User: The target is an AsnC/Lrp ligand binding domain-containing transcription regulator from unclassified bacteria, possibly just one domain of it: MNVAFLLLTLDGNTPAQVAREARNLPGVSEVYATLGPYDVVVVARTELSRDIPALADRLRKIHGVAQVVTCVAV
The starting antibody Fv is: VH: EVQLVESGGGLVQPKGSLKLSCAASGFTFSDSTMNWVRQAPGKGLEWVARIRIKANDYATYYADSVKDRFTISRDDSQSMLYLQMNNLKTEDTAMYYCVRLGREKRSLGLYFFFIYWGQGTLVTVSA VL: DIQMTQSTSSLSASLGDRVTISCRASQDIDRYLNWYQQKPDGTVKVLIYYASRLESGVPSRFSGSGSGTDYSLTISNLEQEDIATYFCQQTFSFPPTFGGGTKLEIK
Where do they meet?

Expert: The site centers on the target's Leu10–Gln17 stretch, flanked by Thr34–Asp39 and His63–Ala66. Antibody residues carry H: or L: for the heavy or light chain, target residues have no prefix, and numbering is sequential along each chain. All structures and outcomes here are model predictions, untested by experiment.

User: What happens with H:Thr33Val and L:Phe92Gln?

Expert: By the model, binding is about as likely as before, so the starting design remains the current lead. In CDR-H1, valine trades threonine's hydrogen bond to Asp11 for simple contact. In CDR-L3, L:Gln92 loses the backbone hydrogen bond to Gln17. H:Arg52 gains a salt bridge to Asp11 while H:Arg50 releases Gly12, so gains and losses may cancel.

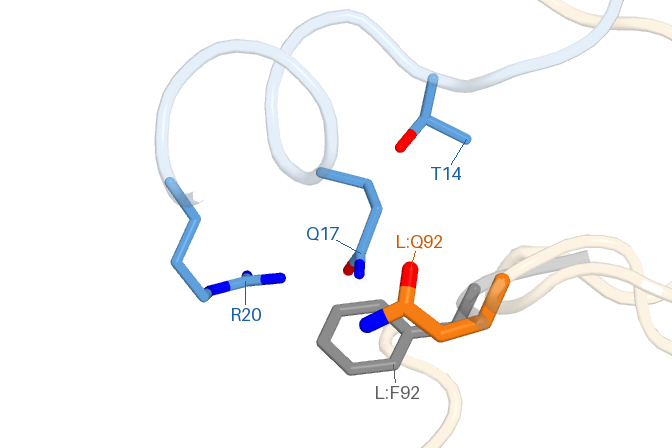
L:Phe92Gln near Thr14, Gln17 and Arg20, with the old side chain gray, the new one orange and target residues blue. Here and below, any dashes link polar atoms that lie close in one sampled model; the description keeps to bonds found in a majority of the models.

User: And H:Ser107Gly, in CDR-H3?

Expert: It is less likely to bind, by the model, and is dropped. Serine only grazes Leu35, and the variant cannot be placed reliably, so contacts offer no explanation. Glycine may loosen the loop in this setting.

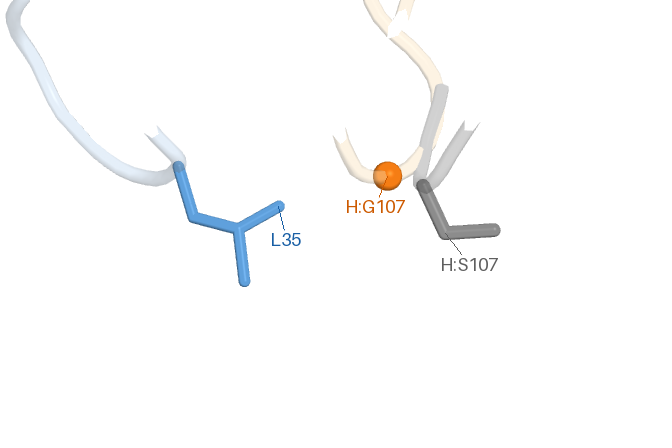
H:Ser107Gly beside Leu35.

User: What about H:Thr33Ile with H:Leu101Gly?

Expert: The model makes binding less likely, and neither is kept. Isoleucine cannot supply threonine's hydrogen bond to Asp11, and glycine removes a CDR-H3 side chain lying near Asp11 and Gly12. The variant's position is uncertain, and either substitution could be responsible.

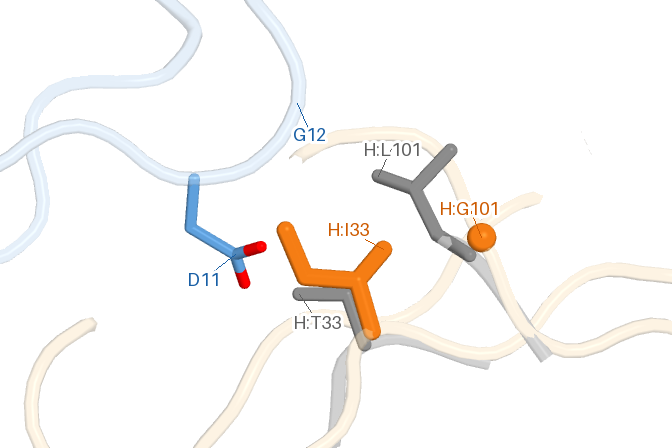
H:Thr33Ile and H:Leu101Gly near Asp11 and Gly12, with the variant laid onto the earlier pose.

User: How do L:Phe92Glu and L:Ser93Thr fare?

Expert: Predicted binding is essentially unchanged, as is the current lead. Glutamate keeps the backbone hydrogen bond to Gln17, adds another, and pairs with Arg20, while threonine also bonds to Gln17. These polar contacts may only repay the cost of displacing water.

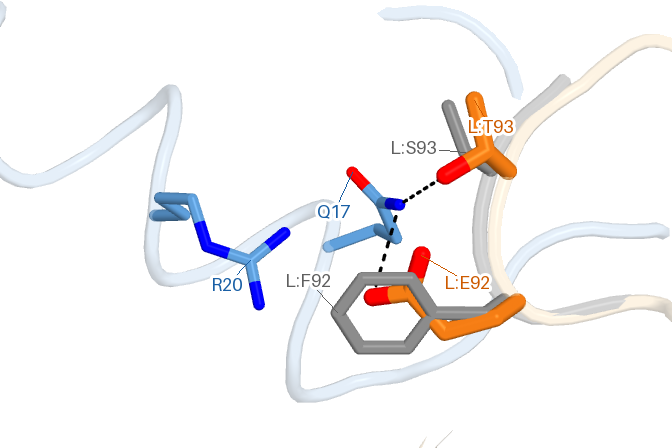
L:Phe92Glu and L:Ser93Thr with Gln17 and Arg20.

User: What of H:Leu110Phe plus H:Phe112Pro?

Expert: This pair is less likely to bind, by the model, and is discarded. In CDR-H3, H:Leu110 rests against Leu10, Pro15 and Asp39, and H:Phe112 covers Leu10 through Asn13. No dependable arrangement emerges for the variant. Phenylalanine may crowd the first spot, or proline may distort the loop and uncover the second.

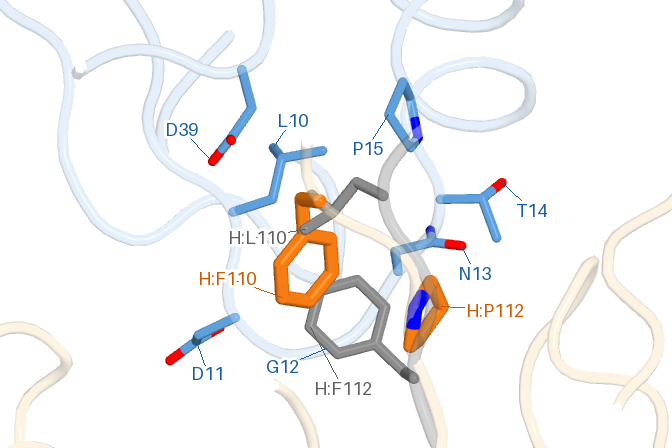
H:Leu110Phe and H:Phe112Pro with Leu10 through Pro15 and Asp39.

User: What does H:Gly102Gln do?

Expert: It makes binding more likely, by the model, and gives a new current lead. Neither residue at this CDR-H3 position holds a steady target contact. H:Arg52 gains the Asp11 salt bridge, but that also appears in the first trial without benefit. Replacing glycine may steady the loop.

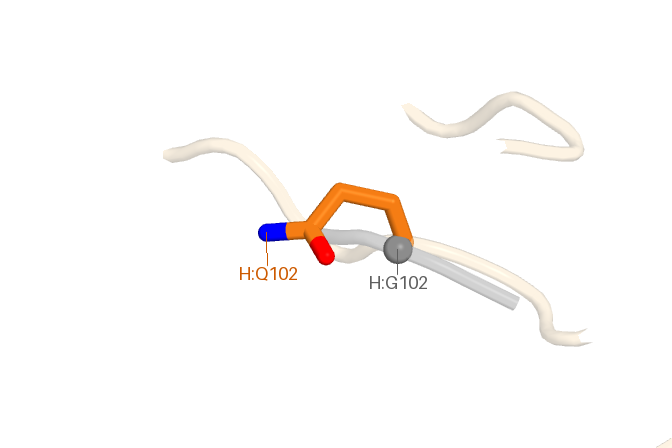
H:Gly102Gln, with no target residue close enough to draw.

User: And H:Ala55Leu with H:Asn56Val, in CDR-H2?

Expert: The model finds this variant more likely to bind, so both carry forward. Leucine reaches Ala66 and Gln67, where alanine only brushes Ala66. Valine stays against Ala66 but gives up asparagine's hydrogen bond to its backbone. H:Arg52 swaps its Asp11 salt bridge for a bond to the Gly64 backbone. Nonpolar cover seems to suit this strand, though the credit cannot be divided.

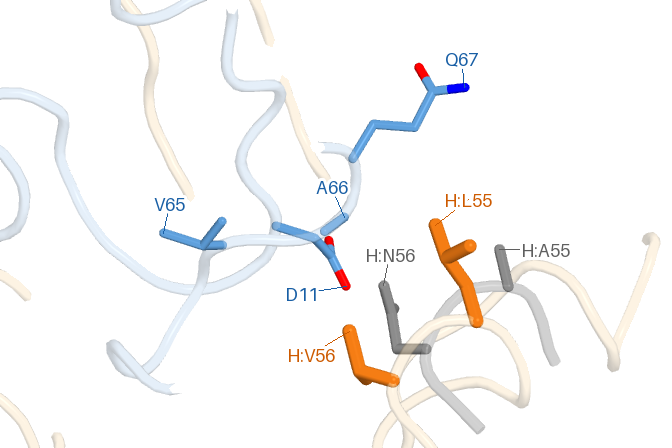
H:Asn56Val and H:Ala55Leu with Asp11, Val65, Ala66 and Gln67.

User: What about H:Thr33Val together with H:Leu110Val?

Expert: Binding becomes more likely, by the model, and both join the current lead. H:Val33 lies against Asp11 without a hydrogen bond, and H:Arg52 regains its salt bridge there. The shorter H:Val110 keeps Pro15 and Asp39 but leaves Leu10, which H:Phe112 now touches. The side chains may fit together better, but neither substitution is tested alone.

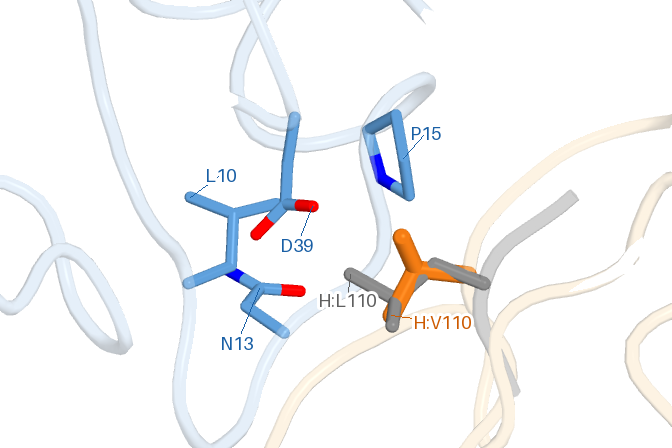
H:Leu110Val with Leu10, Asn13, Pro15 and Asp39.

User: How does H:Ser107Gly do alongside H:Leu108Val?

Expert: The pair is more likely to bind, by the model, and both are kept. H:Leu108 has no steady contact, whereas valine settles against Ala33, Thr34 and Leu35. Glycine only skims Thr34 and Leu35, and H:Lys105 loses touch with Leu35. Given the earlier glycine trial, flexibility here may pay only when the surrounding residues let the loop settle.

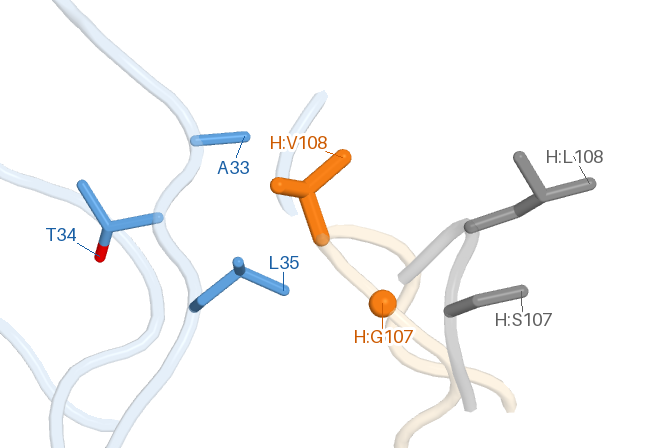
H:Leu108Val and H:Ser107Gly with Ala33, Thr34 and Leu35, the old binder laid onto the new pose.

User: And H:Ile115Asp with L:Glu55Gln?

Expert: The predicted chance of binding holds level, and neither is adopted. These CDR-H3 and CDR-L2 positions make no lasting target contact before or after, which may be why the charge changes are tolerated.

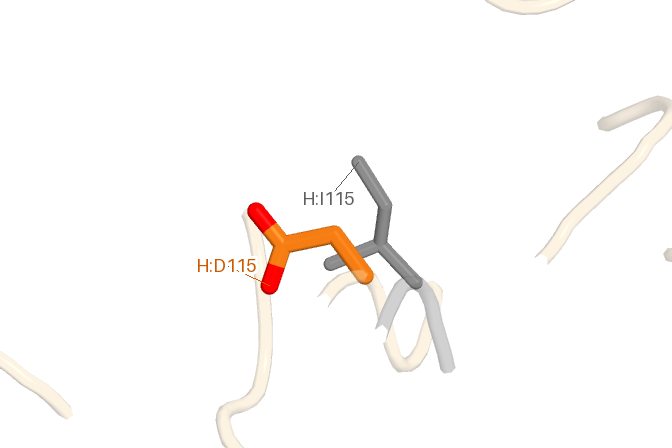
H:Ile115Asp, with no target residue close enough to draw.

User: What happens with H:Lys105Gly and L:Ser93Asp?

Expert: By the model, binding is far less likely, so the current lead stands. In CDR-H3, lysine's charged tip bonds to the backbone of Thr34, Gly36 and Tyr38 and pairs with Asp39. Glycine does none of this, and H:Val108 also loses its patch. L:Asp93 gains a hydrogen bond to Gln17, so the missing lysine is the likelier cause.

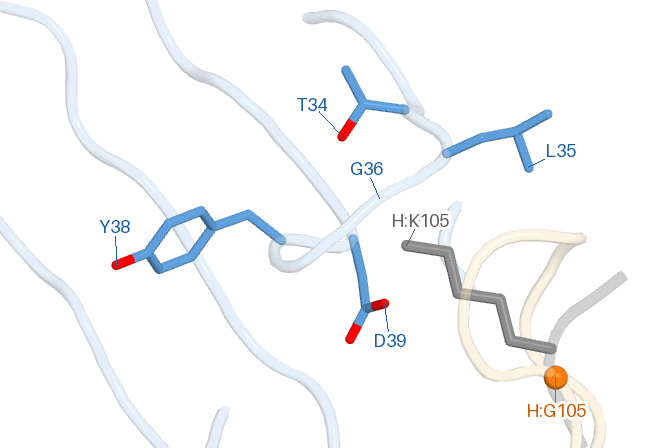
H:Lys105Gly with Thr34, Leu35, Gly36, Tyr38 and Asp39.

User: What about H:Val56Leu?

Expert: The model rates it less likely to bind, and valine stays. Leucine still meets Ala66, but H:Leu55 loses that residue and H:Arg52 loses its contact with Gly64. The longer side chain probably displaces its neighbors.

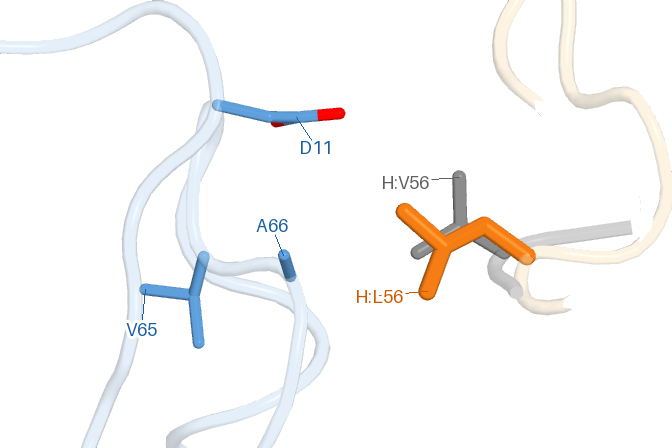
H:Val56Leu with Asp11, Val65 and Ala66.

User: And H:Val108Pro?

Expert: It is about equally likely to bind, by the model, and is not retained. Proline covers Ala33, Thr34 and Leu35 as valine does, suggesting that either compact nonpolar residue fits. H:Lys105 trades its Gly36 bond for contact with Leu35.

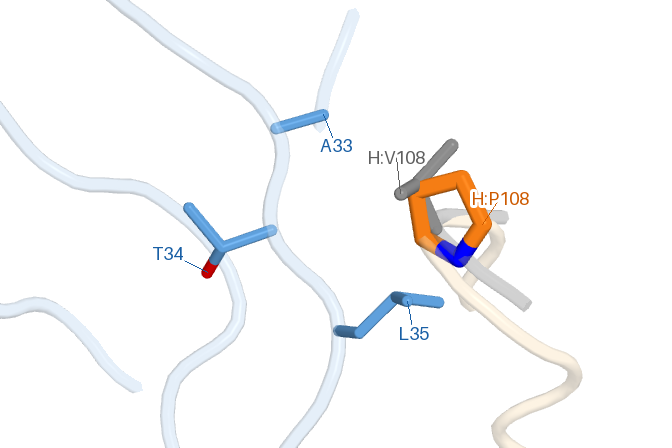
H:Val108Pro with Ala33, Thr34 and Leu35.

User: How do H:Ile53Thr and H:Arg106Leu fare?

Expert: The model sees no real change in the likelihood of binding, so the current lead stays. In CDR-H2, threonine grazes Asp11 as isoleucine does, and in CDR-H3, leucine comes only lightly against Leu35. H:Arg50 gains bonds to Gly12 and His63, perhaps offsetting those H:Lys105 loses to Thr34 and Tyr38.

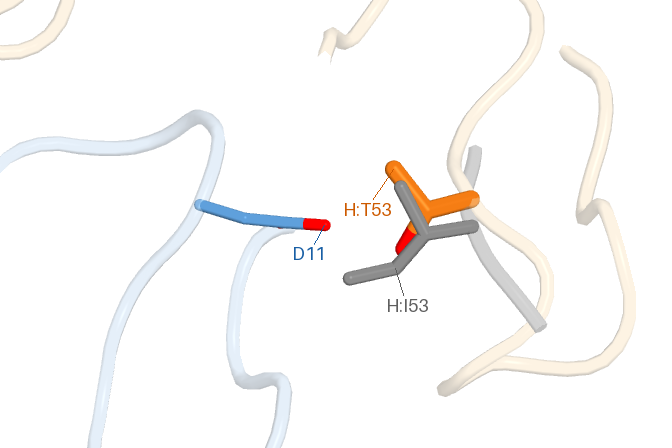
H:Ile53Thr beside Asp11.

User: What if H:Arg106Leu comes with H:Glu104Arg?

Expert: Binding is about as likely, by the model, and neither carries forward. Position H:104 stays clear of the target, and leucine again skims Leu35. H:Lys105 loses its bonds to Thr34 and Tyr38 and its Asp39 salt bridge, while H:Val110 and H:Phe112 reach Leu10 and H:Arg50 bonds to Gly12. Individual lysine contacts therefore seem replaceable.

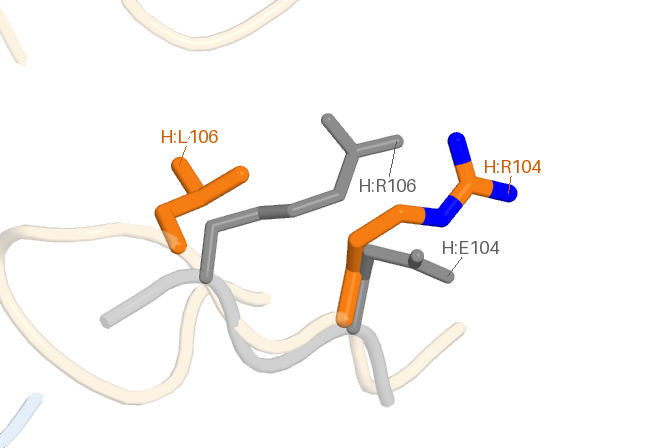
H:Arg106Leu and H:Glu104Arg, with no target residue close enough to draw.

User: And L:Ser93Arg?

Expert: The predicted odds of binding hardly move, and serine stays. Serine only brushes Gln17, while arginine brings its positive charge near Arg20. Water may screen the repulsion at this edge of the site.

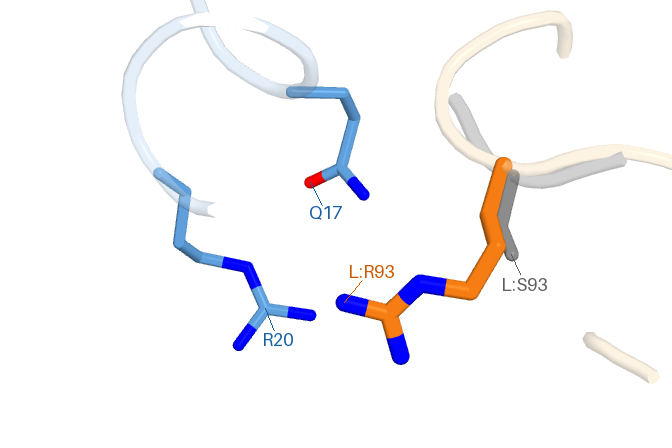
L:Ser93Arg with Gln17 and Arg20.

User: What of H:Arg52Thr with H:Phe112Lys?

Expert: This variant is far less likely to bind, by the model, and is set aside. H:Arg52 links Asp11, Gly64 and the Val65 backbone, a span threonine is too short to cover. Lysine replaces the flat ring lying over Asp11, Gly12 and Asn13 with a flexible, charged chain. The variant has no trustworthy placement, and either loss could explain the result.

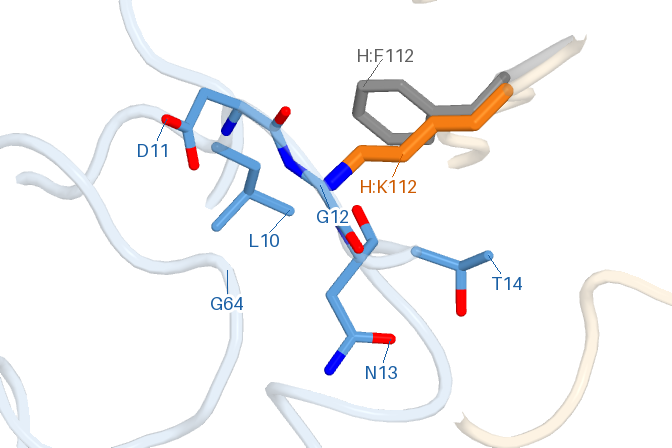
H:Phe112Lys with Leu10 through Thr14 and Gly64, the variant laid onto the earlier pose.

User: And H:Val33Ile with H:Val108Pro?

Expert: The model makes binding less likely, so both valines remain. Isoleucine still touches Asp11, and the contacts shift just as with proline alone, so they do not explain the drop. Because proline alone is neutral, isoleucine's extra bulk is the likelier cause.

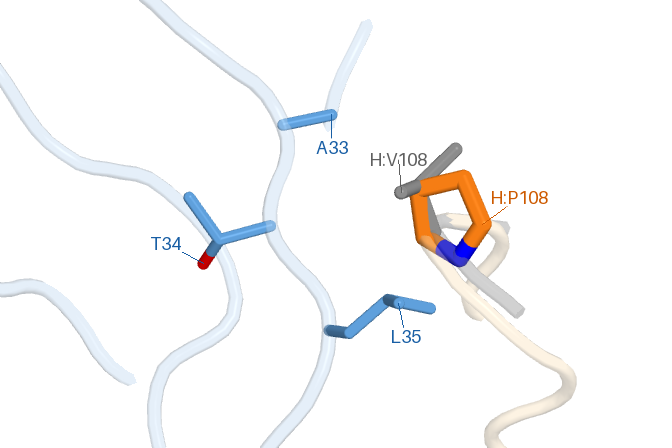
H:Val108Pro with Ala33, Thr34 and Leu35.

User: Which design comes out best?

Expert: The one carrying H:Thr33Val, H:Ala55Leu, H:Asn56Val, H:Gly102Gln, H:Ser107Gly, H:Leu108Val and H:Leu110Val, with the light chain unchanged. By the model, it is far more likely to bind than the start, though the predicted interface is only moderately certain.
Its sequence is: VH: EVQLVESGGGLVQPKGSLKLSCAASGFTFSDSVMNWVRQAPGKGLEWVARIRIKLVDYATYYADSVKDRFTISRDDSQSMLYLQMNNLKTEDTAMYYCVRLQREKRGVGVYFFFIYWGQGTLVTVSA VL: DIQMTQSTSSLSASLGDRVTISCRASQDIDRYLNWYQQKPDGTVKVLIYYASRLESGVPSRFSGSGSGTDYSLTISNLEQEDIATYFCQQTFSFPPTFGGGTKLEIK

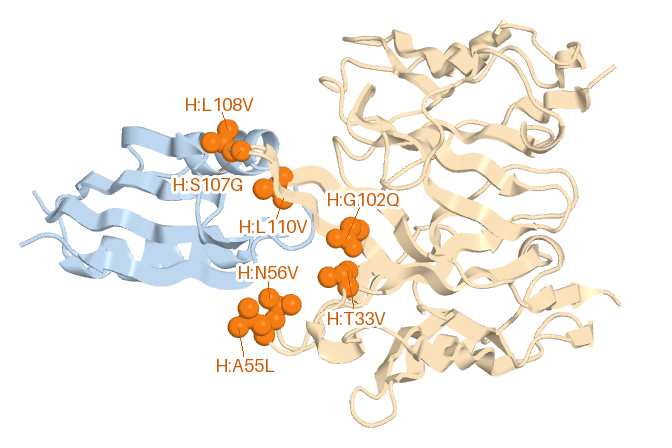
The final complex, with the target pale blue, the binder pale orange and side chains that differ from the start as orange spheres.

User: So what does this target want from a binder?

Expert: The predictions favor long, positive side chains that reach its aspartates and exposed backbone: H:Arg52 at Asp11, and H:Arg103 and H:Lys105 at Asp39. They also favor an aromatic H:Phe112 over Asp11–Asn13. That evidence comes from paired substitutions, and H:Arg103 is never varied.

Around these, the predictions favor compact nonpolar residues: valine at H:33 by Asp11, H:56 by Ala66 and H:110 by Pro15, and valine or proline at H:108 against Ala33–Leu35. Leucine at H:55 extends the cover on Ala66, and glutamine at H:102 appears to help indirectly. H:Tyr61 and L:Phe94 against His63, and L:Tyr32 against Thr14, complete the interface but are untested.

The predictions argue against extra bulk at H:56 and probably H:33, glycine at H:107 without its accompanying changes, and removing H:Lys105, H:Arg52 or H:Phe112. Extra polar contacts to Gln17 and Arg20 bring no predicted gain.